Scientist: A tryptophan lies among the helices at this site on our target, a bacterial HigA family addiction module antidote protein.

The target's sequence is: MSRPPTHPGEYIEETLEELNMSARELSLVLGVPTNRITEIVRGRRGITADTALRIGRWLGTGPDVWMNLQKTWELRTAEQDHGADIERSVRPREVAEADSPVYGT

Our first template, a 91-residue minibinder, is: MSDDEFEEAERELIRFELKAVRVRRELERAGGDSKSRERLLRKLLRLRRELLRKFDEIEEEFGTDPHMEDLRELFRRVRGLFLRIINKYRR

Structure prediction before any mutation:
Amino acid sequence: MSRPPTHPGEYIEETLEELNMSARELSLVLGVPTNRITEIVRGRRGITADTALRIGRWLGTGPDVWMNLQKTWELRTAEQDHGADIERSVRPREVAEADSPVYGT
Amino acid sequence: MSDDEFEEAERELIRFELKAVRVRRELERAGGDSKSRERLLRKLLRLRRELLRKFDEIEEEFGTDPHMEDLRELFRRVRGLFLRIINKYRR
Repeated sequence: MSRPPTHPGEYIEETLEELNMSARELSLVLGVPTNRITEIVRGRRGITADTALRIGRWLGTGPDVWMNLQKTWELRTAEQDHGADIERSVRPREVAEADSPVYGT
Repeated sequence: MSDDEFEEAERELIRFELKAVRVRRELERAGGDSKSRERLLRKLLRLRRELLRKFDEIEEEFGTDPHMEDLRELFRRVRGLFLRIINKYRR
């Protein structure tokens, strides 16, 4: 098993360090339980749409960058954890020429 | 390039993307204040120079690695973001 992919919480932690803020201070600003923030920073909790909206408004980034980071982490994690099993058990749909669009000339 | 080296390079580029987005937000909030706009544009231009320097270092070290095309695509996206912000507010 390779090293884990970069969790979005690493970017939150770096932002807190840059702003000299604690996870508790962020939780009060966002209106969420403190352990939600600490678990995200530790890489134990993902960023939900609700959290992305709150962080996005607070930081002025909007939510999309946070959702994209979470999506990327989830896909890479699943590939590392289950990729070989998925390739063994799920075949791509075979596209024969009879199923393909006919291109007239 | 190892998986650790790829992830580190990707993180650096994403950090630049987030910095650019934060400056864009500050520019939007500055409104018509020309002094704030000028300061923020200077910050953005400095960040762009740092981005270009950092990616030149990555290319010098790993440029022949097959996985670099993913990093080049990410770099182009981030560089494009800087360019669009600079062009919007410099004019």

Colleague: Every structure and outcome we discuss is a model's prediction, plausible but unconfirmed by measurement.

Scientist: The first candidate introduces V21->L/D70->I. Binder V21, on helix 1, rests against target T61, while D70, on helix 3, has no steady partner. What happens to binding?

Colleague: Predicted binding increases greatly, and this becomes the template. L21 reaches both target T61 and V65, while I70 grazes target R76. The longer leucine may cover that nonpolar patch better, but neither mutation can be credited alone.

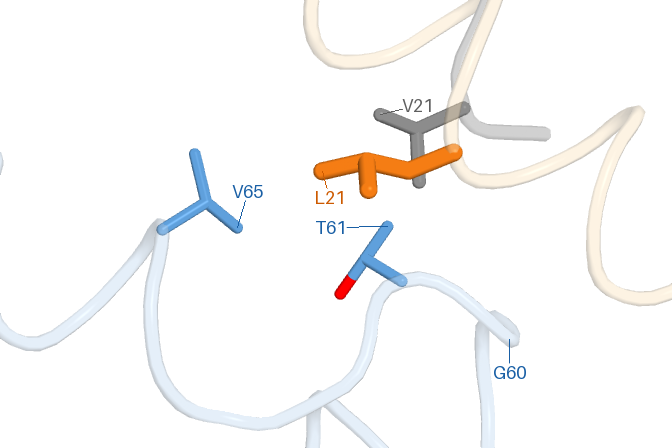
V21->L near target G60, T61 and V65, with the old side chain gray, the new one orange and target residues blue. Each close-up shows one of several predicted models, with close polar atoms joined by dashes; some don't hold up in repeat predictions, and the text doesn't count them.

Scientist: Binder I14 sits against target Y11 and L69. With I14->M, would binding get stronger?

Colleague: No, it is predicted to weaken, so I14 stays. Methionine touches the same residues, so the contacts don't explain the loss.

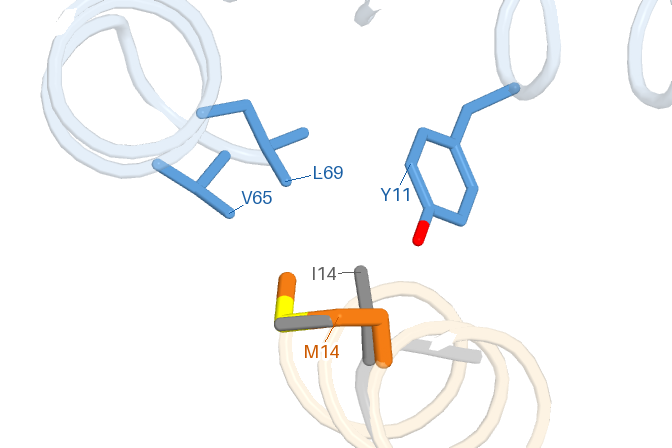
I14->M beside target Y11, V65 and L69.

Scientist: Binder R11 touches target T6 and Y11, hydrogen-bonds to T6, and lies near the like-charged target R3. Does R11->F weaken binding?

Colleague: Yes, sharply, in the model. Phenylalanine still touches both residues, but the hydrogen bond goes, as does binder E7's salt bridge to target R76. This position probably needs a polar tip.

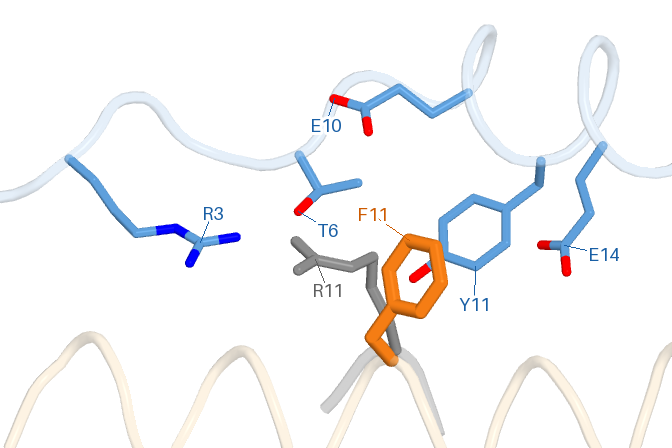
R11->F among target R3, T6, E10, Y11 and E14.

Scientist: Next comes E7->H/R11->V. Besides those R11 contacts, it affects binder E7, which touches target R3, hydrogen-bonds to T6 and pairs with R76. What happens?

Colleague: Predicted binding decreases greatly, and the model cannot place the binder reliably. Replacing two polar anchors together may be too costly.

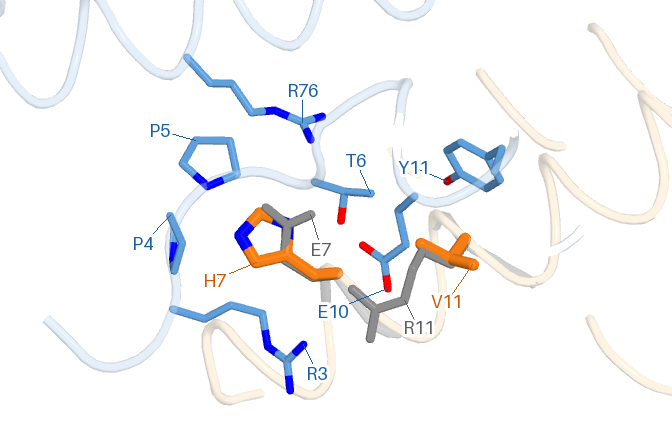
E7->H/R11->V laid onto the template's pose, near target R3, T6, Y11 and R76.

Scientist: If that same glutamate changed alone, as E7->R, would binding get stronger?

Colleague: Yes, it is predicted to, and this becomes the template. R7 keeps a hydrogen bond to target T6, touches P4, and forms its salt bridge with target E10 instead of R76. Binder D3 replaces D4 as the partner of target R3, which binder F6 now touches too. The reversed charge seems to allow a better set of pairings.

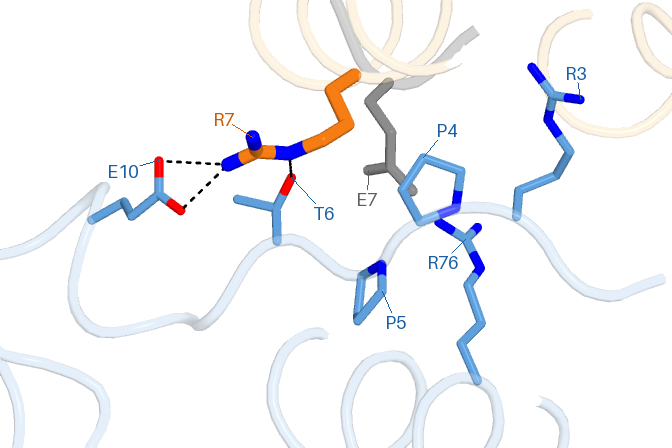
E7->R with target P4, T6, E10 and R76.

Scientist: The binder's own E10 pairs with target R76, and its R25 lies against target G60. Does E10->Q/R25->F weaken binding?

Colleague: Yes, the predicted loss is large. Q10 only brushes target T6, Y11 and R76, while F25 still meets G60. The lost salt bridge is a likely cause, though the mutations aren't separated.

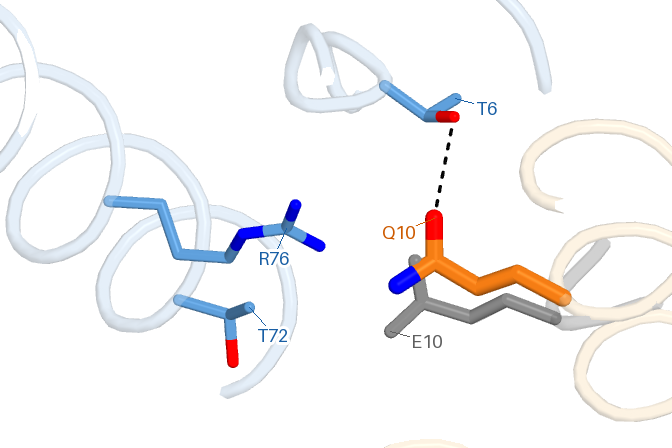
E10->Q near target T6, T72 and R76.

Scientist: Suppose E10->Y alone replaces that partner of target R76. What happens?

Colleague: Computed binding falls steeply, with no dependable placement of the binder. Both neutral replacements fare badly, suggesting that target R76 needs a negative charge opposite it.

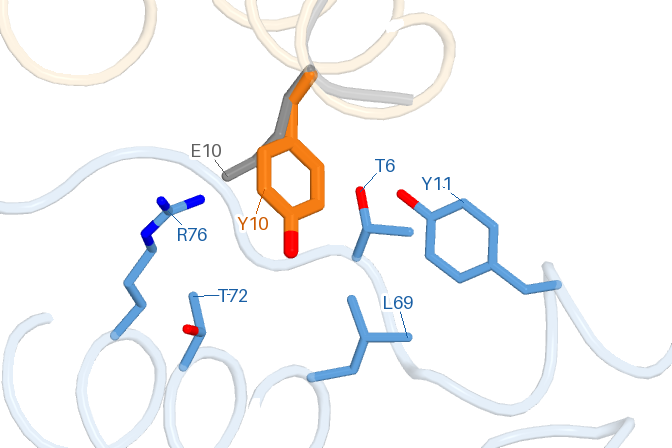
E10->Y laid onto the template's pose, near target Y11, L69, T72 and R76.

Scientist: Binder F6 nestles against target R3, P4 and R76, and R7 engages target P4, T6 and E10. Would F6->E/R7->Q strengthen binding?

Colleague: No, it is expected to weaken instead. E6 finds no steady partner, and Q7 hydrogen-bonds to target R3 and T6 but makes no salt bridge. Losing the ring, the positive charge or both could be responsible.

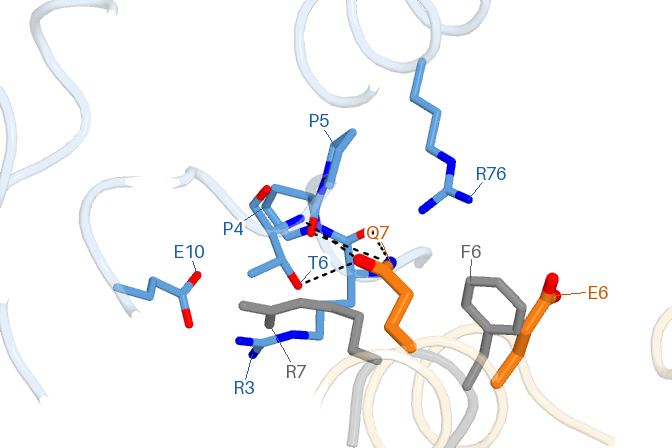
F6->E/R7->Q with target R3, P4, T6, E10 and R76.

Scientist: On binder helix 3, H67 touches target R3. Does H67->W weaken binding?

Colleague: No, predicted binding looks about the same, and the template keeps H67. Tryptophan spreads over target M1, S2 and R3, but contact with a possibly mobile chain end may be worth little.

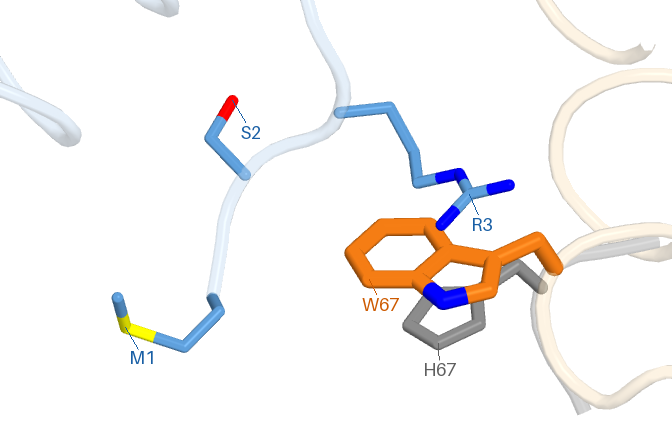
H67->W beside target M1, S2 and R3.

Scientist: Now take L18->I/R22->M. Binder L18 sits against target Y11, V65 and W66, while R22 pairs with target E18 and touches L59. What happens?

Colleague: Modelled binding decreases. I18 loses target V65, and M22 gives up the salt bridge, only skimming target L59 and T61. Either the altered branching or the missing charge might account for it.

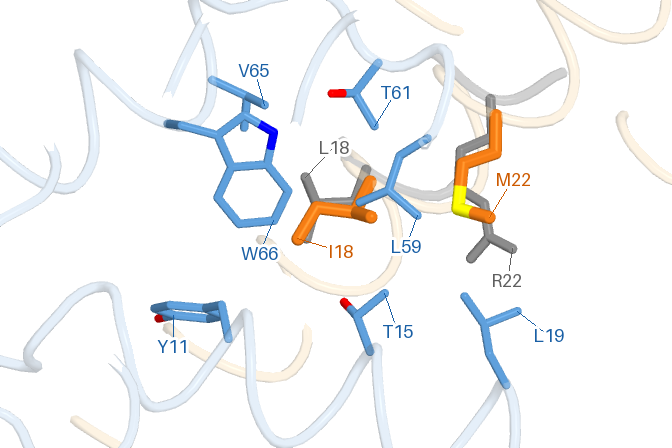
L18->I/R22->M among target Y11, L59, T61, V65 and W66.

Scientist: Binder S2, in a loop, makes a backbone hydrogen bond to target R3, and R15 pairs with target E14. Would S2->T/R15->F make binding stronger?

Colleague: No, the prediction is weaker binding. T2 has no lasting contact, and F15 leans on target Y11 and E14. Binder R11 picks up a salt bridge to E14, apparently without making up for the losses.

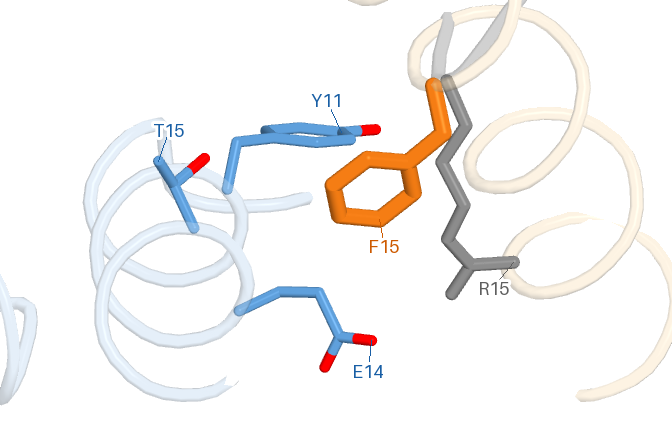
R15->F near target Y11, E14 and T15.

Scientist: Back at the leucine facing target Y11, V65 and W66, does L18->N weaken binding?

Colleague: Yes, severely in the prediction, which yields no trustworthy bound arrangement. A polar amide probably gains too little among those hydrophobic side chains to repay shedding its water.

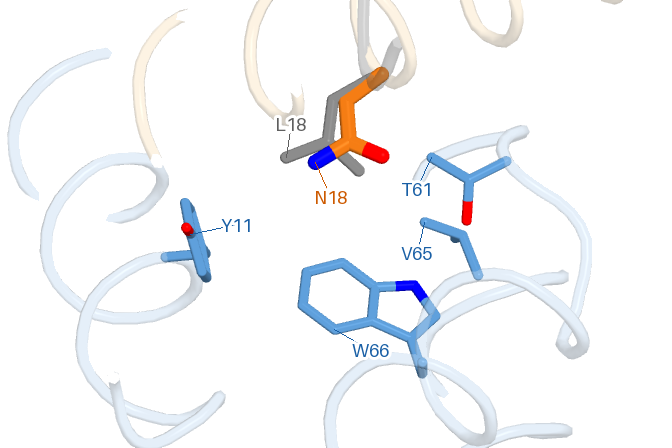
L18->N laid onto the template's pose, near target Y11, T61, V65 and W66.

Scientist: Binder R7 and R11 both contact target T6 and pair with target E10. What happens with R7->Y/R11->W?

Colleague: Predicted binding drops a long way. Y7 meets target R3 and P5, and W11 covers target T6, E10, Y11 and E14, but both salt bridges vanish. Aromatic bulk seems a poor substitute for charge beside these glutamates.

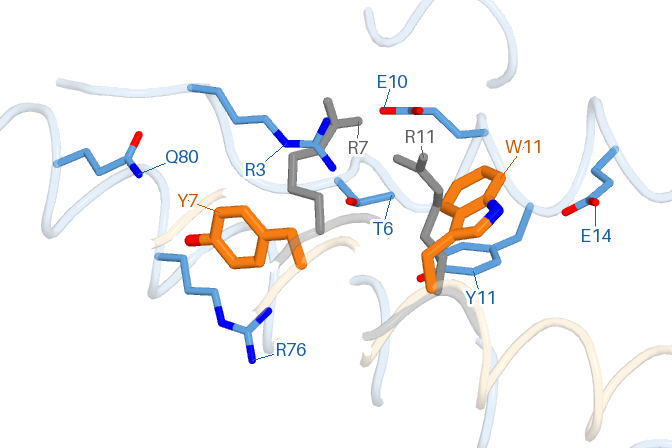
R7->Y/R11->W with target R3, T6, E10, Y11 and E14.

Scientist: If the binder carried L18->V, changing the side chain against target Y11, V65 and W66, would binding get stronger?

Colleague: No, it is computed to be far weaker. Valine only grazes target T61 and V65, and is probably too short to reach the two aromatic rings.

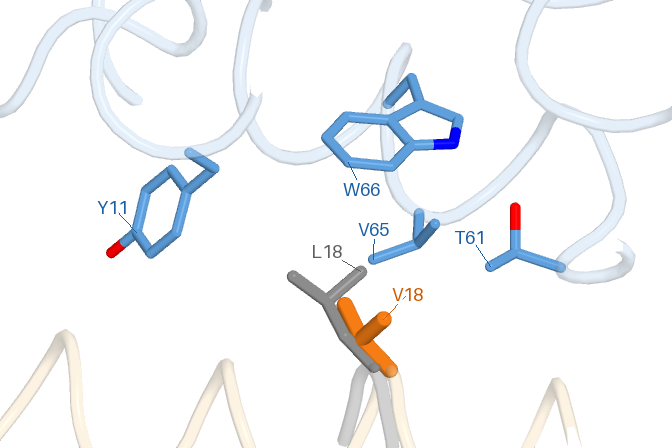
L18->V beside target Y11, T61, V65 and W66.

Scientist: Binder R11 lies against target T6 and Y11 and pairs with target E10. Does R11->K weaken binding?

Colleague: No, it strengthens predicted binding, and this becomes the template. K11 keeps those contacts and adds a salt bridge to target E14. Its compact charged tip may fit between the two glutamates better than arginine's broad one.

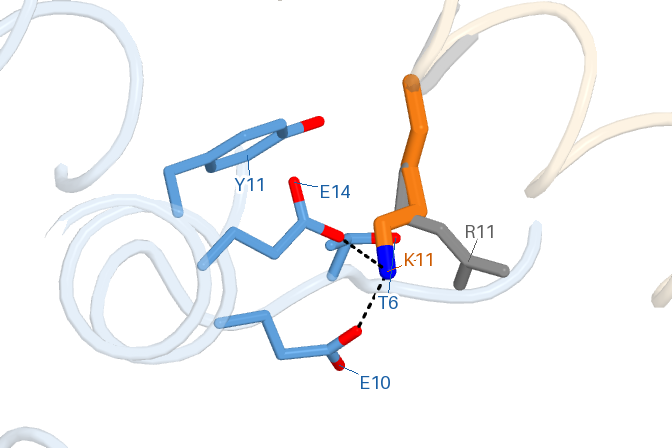
R11->K among target T6, E10, Y11 and E14.

Scientist: Binder R15 also pairs with target E14. What happens with R15->S?

Colleague: Expected binding decreases. Serine hydrogen-bonds to E14, probably a weaker link than the salt bridge, and binder E17 loses touch with target V65.

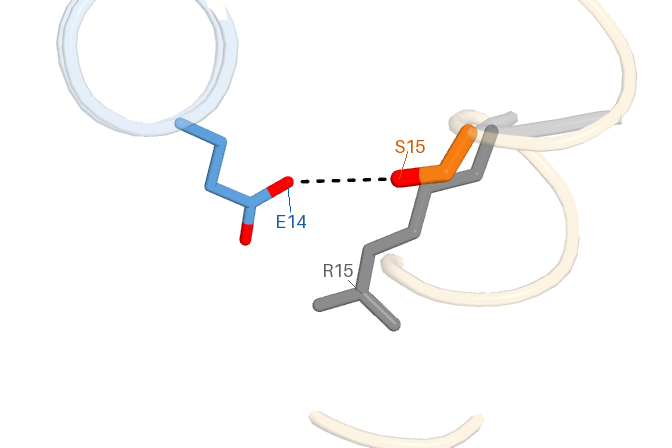
R15->S beside target E14.

Scientist: Would L18->R, at the contact with target Y11, V65 and W66, strengthen binding?

Colleague: No, the model has it weakening drastically and settles on no reliable complex. Burying a charge in that hydrophobic patch is the likely problem.

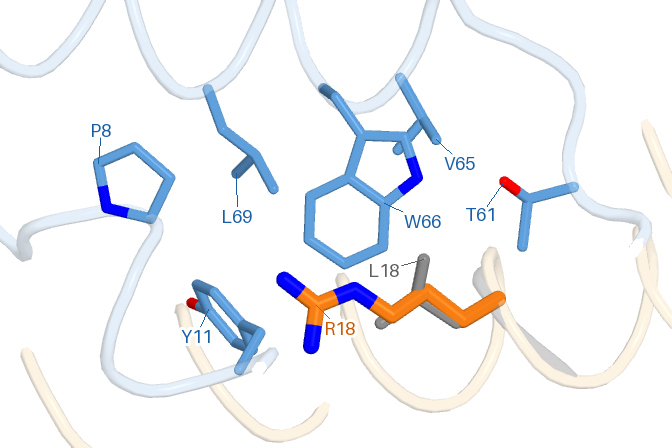
L18->R laid onto the template's pose, near target Y11, V65, W66 and L69.

Scientist: And does L18->W, facing the same three residues, weaken binding?

Colleague: Yes, by a wide predicted margin. W18 touches target Y11 and W66 but misses V65. Binder E17 also loses V65, and K11 loses target T6, suggesting that the large ring displaces the helix.

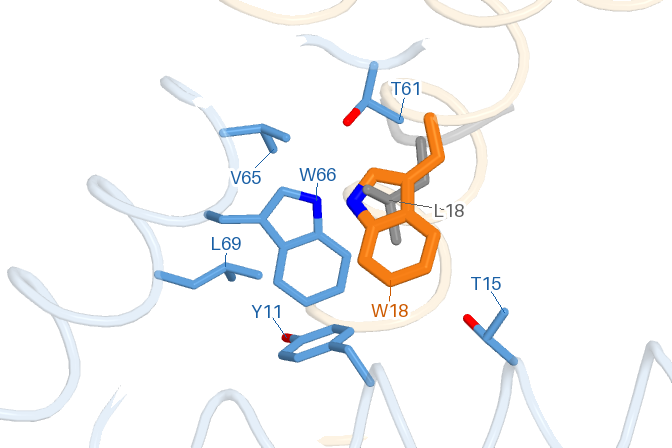
L18->W among target Y11, T15, V65 and W66.

Scientist: Consider R15->V, again replacing the arginine paired with target E14. What happens?

Colleague: Predicted binding decreases. Valine scarcely reaches target Y11 and E14, and binder E17 slips off target V65. Every replacement here removes this position's salt bridge, so the charge probably matters.

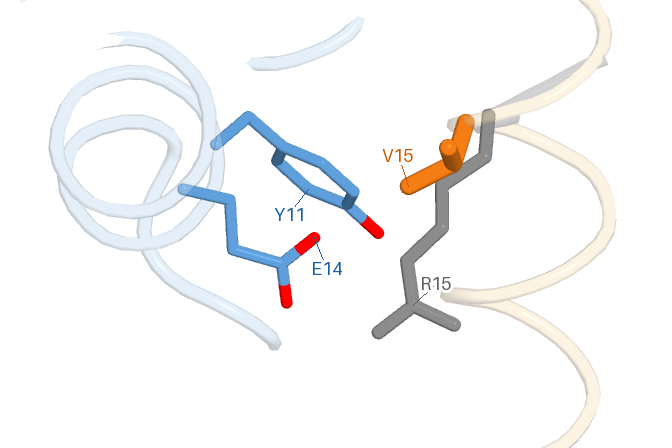
R15->V near target Y11 and E14.

Scientist: Which candidate comes out best overall?

Colleague: The template carrying E7->R/R11->K/V21->L/D70->I. It is predicted to bind far better than the starting design, and its interface is modelled with confidence.

Its sequence is: MSDDEFREAEKELIRFELKALRVRRELERAGGDSKSRERLLRKLLRLRRELLRKFDEIEEEFGTDPHMEILRELFRRVRGLFLRIINKYRR

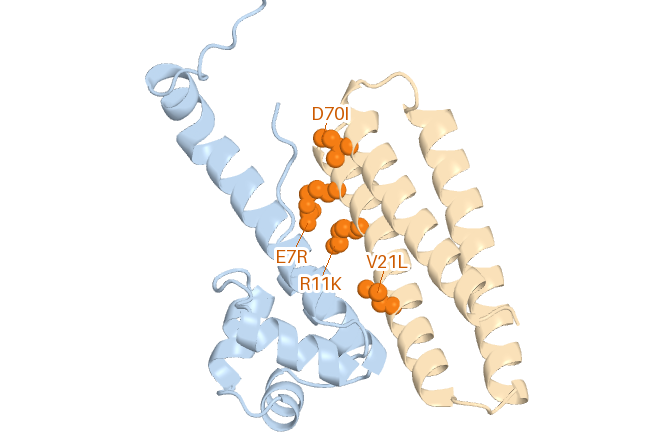
The whole final complex, with the target pale blue, the binder pale orange and side chains that differ from the start as orange spheres.

Scientist: So what does this target want from a binder?

Colleague: The predictions favor one main helix with a closely fitted hydrophobic centre. That means leucine at binder position 18 against target Y11, V65 and W66, and isoleucine at 14 against target Y11 and L69. Leucine at 21 extends the patch over target T61 and V65, though its gain comes together with I70, which ends up against target R3.

Around that centre, they favor matched charges: binder R7 and K11 for target E10, K11 and R15 for target E14, and binder E10 for target R76. Binder R22, opposite target E18, and F6, against target R3, P4 and R76, also look worth keeping, though neither changes alone.

They disfavor shorter, bulkier, polar or charged side chains at binder position 18, and aromatic or other neutral replacements for the residues making those salt bridges. A larger ring against the target's N-terminus brings no clear predicted gain.